Mutating a minibinder against a NodB homology domain-containing protein

Our target is a NodB homology domain-containing protein from Agaricomycetes: MLVKYLLSAFLATFVTASPTVQRRQALARVVTSCVNPNTAALTIDDGPYVYLYDVSKALVAANATGTFFFNGNNYACIYDPDSIKRVQYAYSHGHQIGSHTWSHSDLTTLSWDNIHNEMWLVEQALQRIIGVTPAFMRPPYGNYNDLVRQASAIRGQVLALWDFDSGDSTGSTPAQSEAAYTQLIARHPSNILALNHETEETTAHQVLPFAIQKLQAAGYRLVSLAECTGLPAYQSVGAPGTPDSTWHC

We start from this minibinder: MADFSGLSREELEALMDELVKAFSAAHESGDFESFFEQYGFEDQEDSLEYAFETFRELFDAWHERKNAAAQ

Predicted structure:
Amino acid sequence: MLVKYLLSAFLATFVTASPTVQRRQALARVVTSCVNPNTAALTIDDGPYVYLYDVSKALVAANATGTFFFNGNNYACIYDPDSIKRVQYAYSHGHQIGSHTWSHSDLTTLSWDNIHNEMWLVEQALQRIIGVTPAFMRPPYGNYNDLVRQASAIRGQVLALWDFDSGDSTGSTPAQSEAAYTQLIARHPSNILALNHETEETTAHQVLPFAIQKLQAAGYRLVSLAECTGLPAYQSVGAPGTPDSTWHC
Amino acid sequence: MADFSGLSREELEALMDELVKAFSAAHESGDFESFFEQYGFEDQEDSLEYAFETFRELFDAWHERKNAAAQ
């Protein structure tokens, strides 16, 4: 009798207590580095694209987790049947999914309503395809201002920058990107937040397999951005939707 | 929770423009208390969180109106 009342009160307390929503600041937090020592977050932008499967396979084979920042309509439309499969594949293999905006426009050139639209459309797509609301966004080109941070605070998303750029989207050859990773690892920083792009074939097939091996050999744990920063990966996790005719770019 | 169901898309856009300007001004000046009082947020347990939920509901209502024409 008494134990049942205590368990009921305990369960009612947990059931009636909403998850504590972390108080938002007027401007969204900007994260440029990990917090946890001996962690590396390999972050991968501009997908979902054709090389995603190979990036995920390289990570999974190494018992590592990646973080993908997806666009809605950049190299591909996120609602294309193949794109939906790629988003589901990355998520189901344990990688963190974040937002890279709808069109990959420079958000600092947009009005407040268009910044919100760029973020909202990706939120809708991720809710539909994998049932999540992302807690992180990466602004295209790393460009942001106070208006972008205000919009992101309203959307509940943290801005993710980086403290290491592989150079894969800015003219580095694979060998140059690998040399940059080698020099980074030789300095052995406490943690690493690395920028890469899955839309570069050589990144997927040369640079990332090299970086995974070298980082782990140097003692880094390859973890999600959420884990390396100690922040939640998602604002919510629920059931995905069923495709219909509204799923288009 | 605010109810935007009676507003047209144009009315939502006008409200968004007003709130964006007022919030941006509050942020630039650092005077959020006046902003909260102007819009009746000062009586909430967390005025900033309540304002953000209100903005999200407003923008989501606007997106619903905008996207309905595509169906």
């Amino acid at each position: 009798m008494l134990v049942k009342y205590l368990l009921s009160a305990f369960l009612a307390t947990f059931v009636t207590a909403s998850p504590t929503v972390q108080r938002r600041q007027a401007l969204a937090r900007v994260v440029t580095s990990c917090v946890n020592p001996n962690t590396a977050a390999l972050t991968i932008d501009d997908g979902p694209y054709v090389y995603l499967y190979d990036v995920s396979k390289a990570l999974v084979a190494a018992n590592a987790t990646g973080t993908f920042f997806f666009n809605g309509n950049n190299y591909a439309c996120i609602y294309d049947p193949d794109s939906i499969k790629r988003v589901q594949y990355a998520y189901s293999h344990g990688h963190q999914i974040g937002s890279h905006t709808w069109s990959h426009s420079d958000l600092t050139t947009l009005s407040w309503d268009n910044i919100h639209n760029e973020m909202w459309l990706v939120e809708q797509a991720l809710q539909r395809i994998i049932g999540v609301t992302p807690a992180f966004m990466r602004p295209p080109y790393g460009n942001y201002n106070d208006l972008v941070r205000q919009a992101s605070a309203i959307r509940g998303q943290v801005l993710a920058l980086w403290d290491f750029d592989s150079g894969d989207s800015t003219g580095s050859t694979p060998a140059q990107s690998e040399a940059a990773y080698t020099q980074l690892i030789a300095r052995h920083p406490s943690n690493i937040l690395a920028l890469n792009h899955e839309t570069e074939e050589t990144t997927a097939h040369q640079v990332l397999p090299f970086a995974i091996q070298k980082l782990q050999a140097a003692g880094y744990r390859l973890v999600s951005l959420a884990e390396c920063t100690g922040l939640p990966a998602y604002q919510s996790v629920g059931a995905p939707g069923t495709p219909d005719s509204t799923w288009h770019c | 929770m605010a109810d935007f169901s009676g507003l047209s898309r144009e009315e939502l856009e006008a409200l968004m423009d007003e709130l964006v300007k007022a919030f941006s001004a509050a942020h630039e000046s650092g005077d959020f208390e006046s902003f909260f009082e102007q819009y009746g947020f000062e009586d909430q347990e967390d005025s900033l969180e309540y304002a953000f939920e209100t903005f999200r509901e407003l923008f989501d209502a606007w997106h619903e109106r905008k996207n309905a024409a595509a169906q």

Every structure and binding effect here comes from computation, not from experiment.

We begin with Lys66Val, and predicted affinity is essentially unchanged. This lysine, in the binder's third helix, only grazes the target's Asn117, and valine finds no lasting partner. The pose shifts, but the starting design remains the running best.

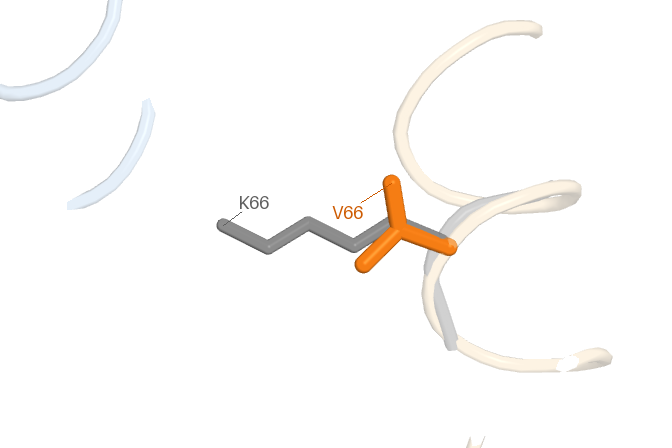
Lys66Val, with the old binder laid onto the new pose, the old side chain gray and the new one orange; target residues, blue in these close-ups, are too distant to appear. Dashes in these pictures mark polar contacts in a single prediction; the text follows the consensus of the predictions, so the two can differ.

With Phe52Gln, also in the third helix, the modelled interface improves. Phenylalanine lies against the target's Arg24, Gln25, Ala26, Ala153 and Ile154. Glutamine keeps Ile154 and hydrogen-bonds to the Gln25 backbone. As the pose shifts, the binder's Arg56 leaves the like-charged target Arg24 and forms a salt bridge with target Glu123. A slimmer side chain may let the helix settle better. We carry Gln52 forward.

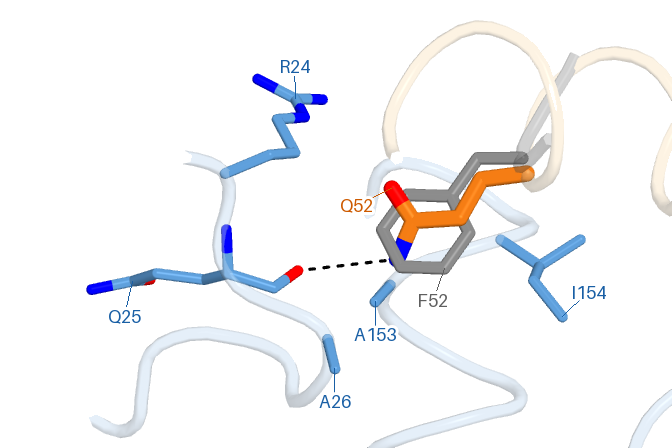
Phe52Gln among target Arg24, Gln25, Ala26, Ala153 and Ile154, with the old binder laid onto the new pose.

Next comes Phe23His, and predicted affinity decreases sharply. From the first helix, phenylalanine rests on the target's Ala26 and Gln150. The mutant has no reliable pose to inspect, but a smaller, more polar ring probably fills this space poorly. We keep phenylalanine.

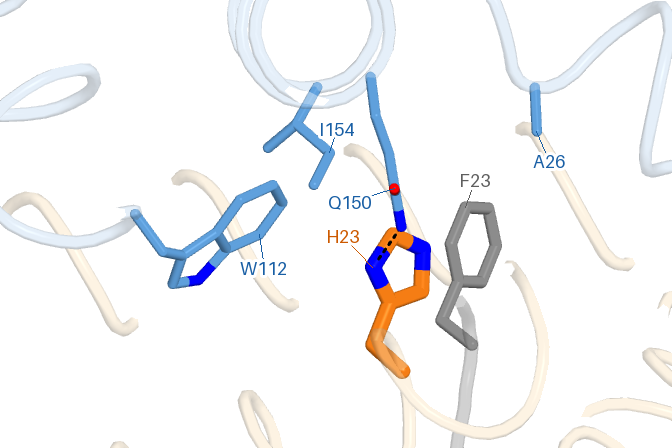
Phe23His near target Ala26, Trp112, Gln150 and Ile154.

The modelled interface deteriorates with Glu45Asp. Neither version of this loop residue touches the target consistently, so the effect seems indirect. The pose moves, and amid some gains, the binder's Leu19 loses target Val3 and its Gln52 loses target Ile154. Glutamate stays.

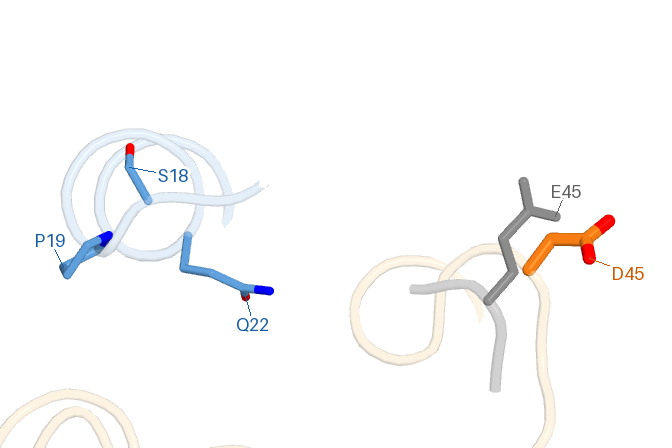
Glu45Asp with target Ser18, Pro19 and Gln22.

For Gln38Glu + Phe59Met, predicted affinity decreases steeply. Gln38, in the second helix, just brushes the target's Lys4, whereas Phe59, in the third, sits against target Asp113, His116, Asn117 and Trp120. The mutant cannot be placed with confidence. Losing that broad aromatic ring is the likelier cause, though we cannot separate the mutations, and we keep neither.

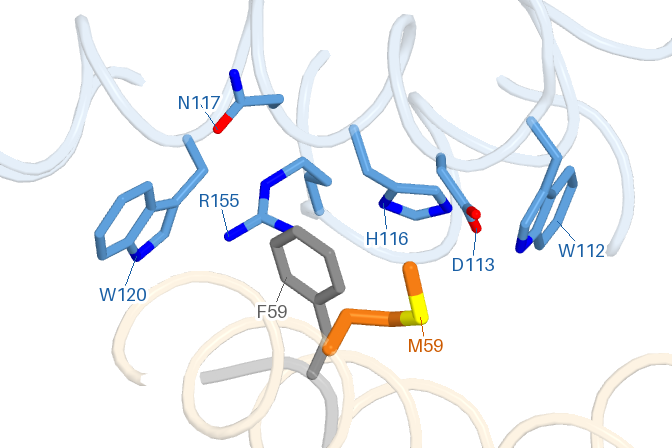
Phe59Met among target Trp112, Asp113, His116, Asn117, Trp120 and Arg155.

With Ala2Pro + Val20Pro, the modelled interface deteriorates severely. Ala2, in the opening loop, has no regular partner, while Val20 leans on the target's Trp112. Again, no trustworthy pose emerges. Proline lacks the backbone hydrogen a helix needs, so Pro20 may distort the first helix, but it is not tested alone. We drop both.

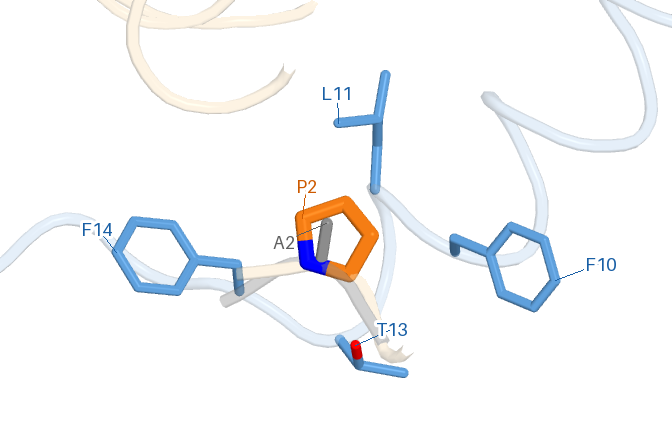
Ala2Pro near target Phe10, Leu11, Thr13 and Phe14.

Trp62Tyr increases predicted affinity. In the third helix, tryptophan hardly reaches the target's Asp113, while tyrosine both rests against it and hydrogen-bonds to it. A hydroxyl is a natural donor to a carboxylate, which plausibly explains the gain, although the pose also shifts. This mutant becomes the running best.

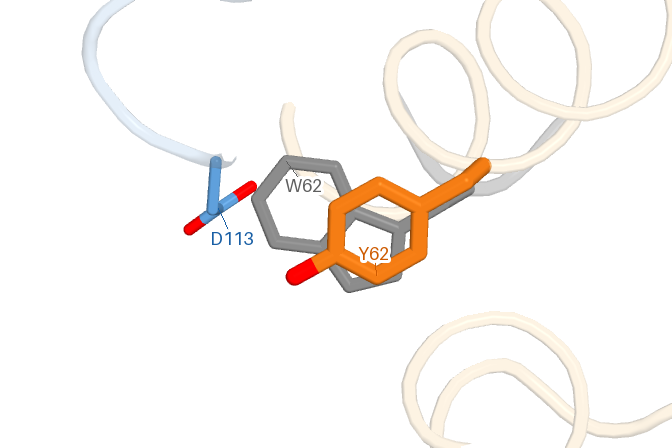
Trp62Tyr beside target Asp113.

When we try Glu18Asp, predicted affinity decreases greatly. Glutamate, in the first helix, lies against the target's Val3, and the shorter aspartate only skims target Met1. The charge is the same, so reach may matter, as may aspartate's poorer fit to helices. The contacts alone hardly explain so large a drop. We retain Glu18.

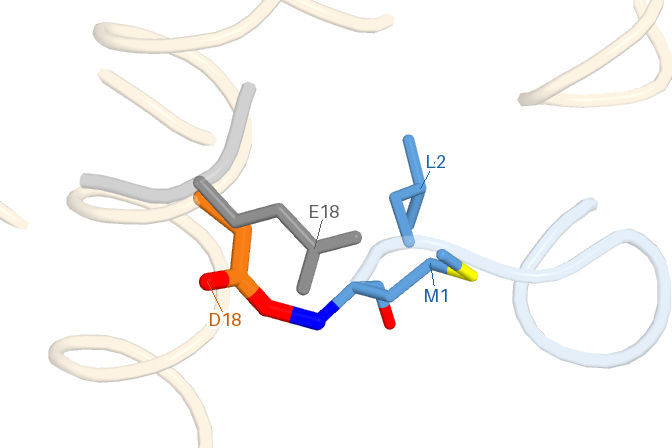
Glu18Asp near target Met1 and Leu2, with the old binder laid onto the new pose.

Next door, Asp17Ile makes the modelled interface deteriorate. Aspartate sits against the target's Trp112 and hydrogen-bonds to it, while isoleucine holds no contact. Tryptophan's ring nitrogen is a donor, so an acceptor seems more useful here than hydrophobic bulk. Aspartate stays.

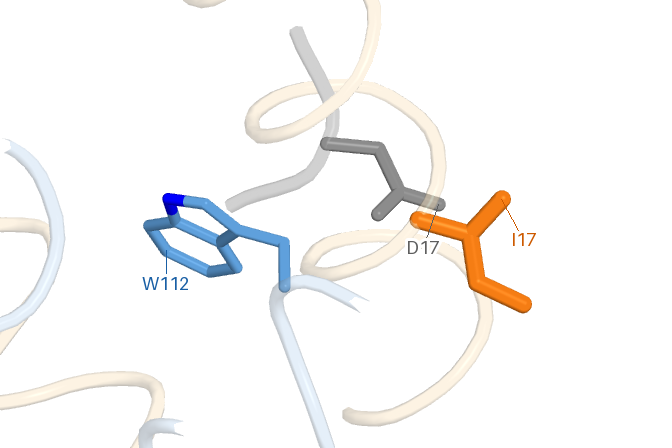
Asp17Ile beside target Trp112.

Predicted affinity decreases with Leu15Gln, in the same helix. Leucine nestles against the target's Val3, whereas glutamine makes only glancing contact with target Leu6, Leu7 and Phe10. That greasy stretch presumably offers little to a polar amide, and we keep leucine.

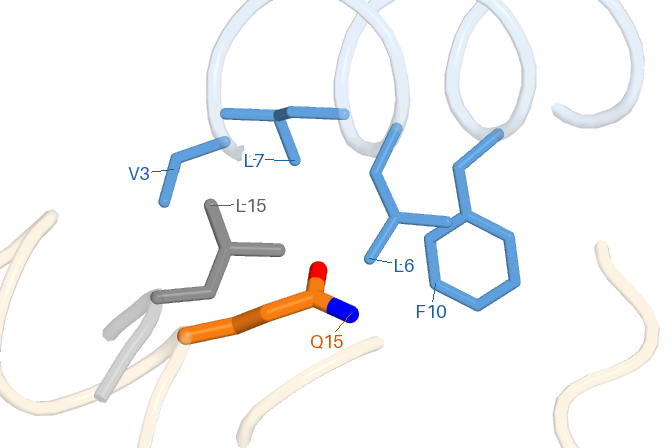
Leu15Gln near target Val3, Leu6, Leu7 and Phe10.

Glu11Asp leaves the modelled interface about level. This first-helix glutamate scarcely meets the target's Met1, and aspartate has no stable contact. There appears to be little to lose, and the running best stands.

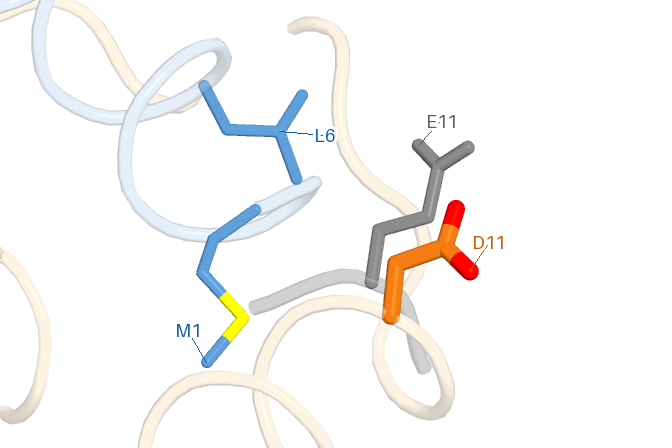
Glu11Asp with target Met1 and Leu6.

With Met16Ala, the modelled interface improves. Both side chains reach from the first helix to the target's Trp112. After a shift in pose, the binder's Tyr62 also meets that tryptophan, although its His63 loses a hydrogen bond to target Asn117. Trimming methionine may make room around the large ring. Ala16 joins the running best.

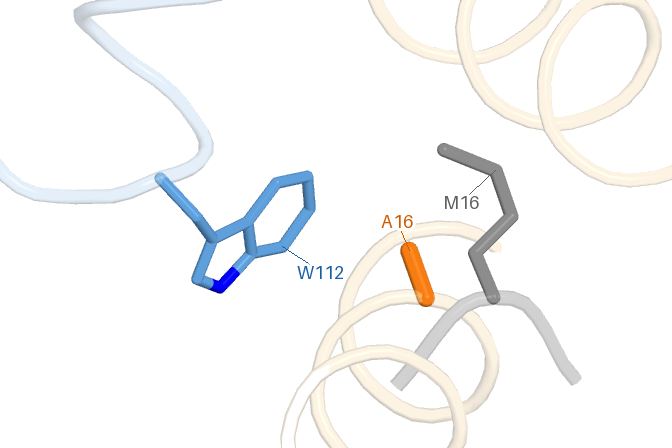
Met16Ala beside target Trp112.

For Gln52Leu + Asn67Gln, both in the third helix, predicted affinity increases. Leu52 gives up the hydrogen bond to the target's Gln25 backbone, keeps target Ile154 and adds contact with target Arg24. Gln67 stays against target Trp120, while its hydrogen bond moves from target Asn117 to Gln124, perhaps through its longer reach. The binder's Glu49 also gains a salt bridge to Arg24. We cannot divide the credit, but the hydrogen bond at position 52 looks dispensable. Both mutations go forward.

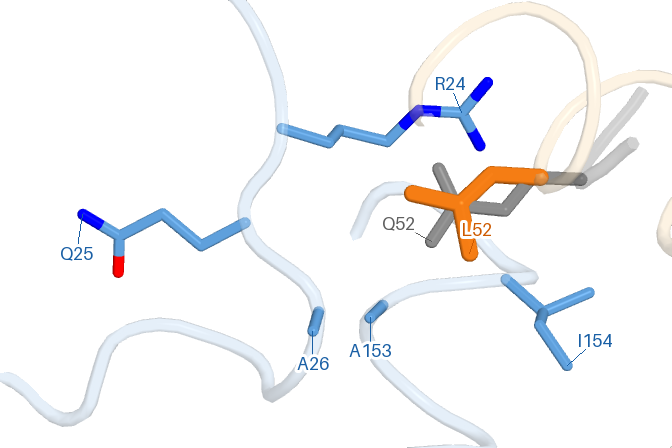
Gln52Leu among target Arg24, Gln25, Ala26, Ala153 and Ile154.

In that same helix, Glu49Tyr + Thr54Met makes the modelled interface deteriorate markedly. Glu49 has a salt bridge to the target's Arg24 and a hydrogen bond to its backbone, while tyrosine merely lies against target Pro19 and Arg24. Met54 settles on target Leu7 and Phe10, where threonine only grazes Leu7 and Leu11. The lost polar bonds may outweigh the new packing, though neither mutation is isolated. We set both aside.

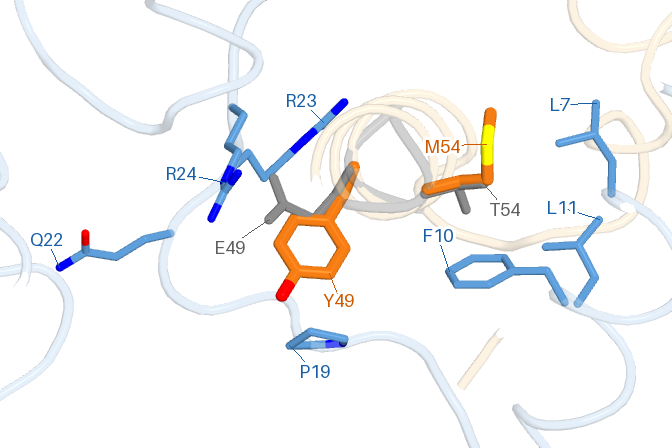
Glu49Tyr + Thr54Met with target Leu7, Phe10, Leu11, Pro19, Gln22, Arg23 and Arg24.

Asp46Glu decreases predicted affinity. This loop aspartate tucks against the target's Arg23 in a salt bridge, and glutamate fails to hold the contact. The pairing seems to depend on length as well as charge, so we keep aspartate.

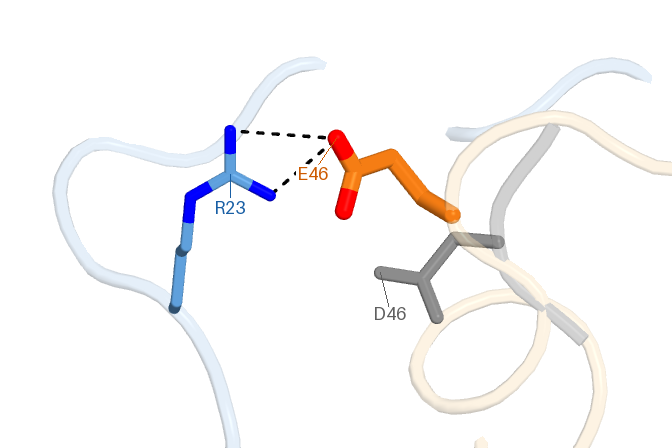
Asp46Glu beside target Arg23.

The modelled interface deteriorates with Tyr50Pro + Gln71Tyr. Tyr50 rests on the target's Leu11, and proline meets target Phe14 instead. At the binder's tail, Tyr71 keeps target Thr246, hydrogen-bonds to its backbone and adds target His248. But the pose shifts, and the binder's Glu49 and Glu53 lose their salt bridges to target Arg24. Proline may disturb the third helix, though either mutation could contribute. Neither is kept.

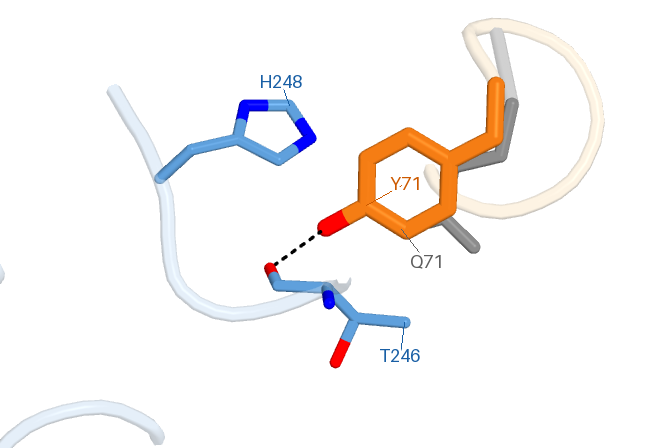
Gln71Tyr beside target Thr246 and His248.

With Ser24Thr, predicted affinity holds roughly steady. Both hydroxyl-bearing residues hydrogen-bond from the first helix to the target's Gln150, and the extra methyl seems not to matter. Serine stays.

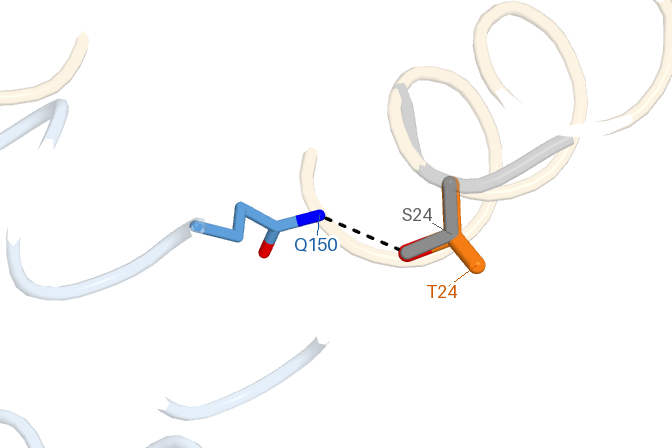
Ser24Thr beside target Gln150.

Our overall best, then, carries Met16Ala + Phe52Leu + Trp62Tyr + Asn67Gln. Its modelled interface is confidently predicted and greatly improved over the start, and its sequence is: MADFSGLSREELEALADELVKAFSAAHESGDFESFFEQYGFEDQEDSLEYALETFRELFDAYHERKQAAAQ

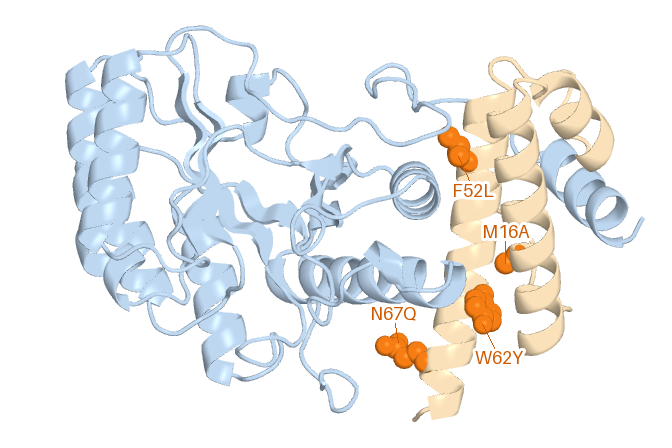
The final complex, with the target pale blue, the binder pale orange and side chains that differ from the start as orange spheres.

So what does this target want? Around its helix running from Trp112 to Gln124, the predictions favor a small binder residue at 16, a hydrogen-bond acceptor at 17 and tyrosine at 62 to pair with target Asp113. The binder's Val20, Phe59 and Gln67 also serve this surface, though we see them changed only in double mutants.

Near the target's Ala26, Gln150 and Ile154, the predictions favor phenylalanine at binder position 23 and something slimmer than phenylalanine at 52, with serine or threonine equally acceptable at 24. The target's Arg23 and Arg24 appear to want acidic partners, namely the binder's Asp46 and probably Glu49. Its Val3 is best served in these models by the binder's Leu15 and the full length of Glu18.

The predictions argue against polar replacements at binder positions 15 and 23 and, less directly, against proline in the helices. They also caution us about swapping aspartate and glutamate: the exchange is harmless at 11, but lowers predicted affinity at 18, 45 and 46.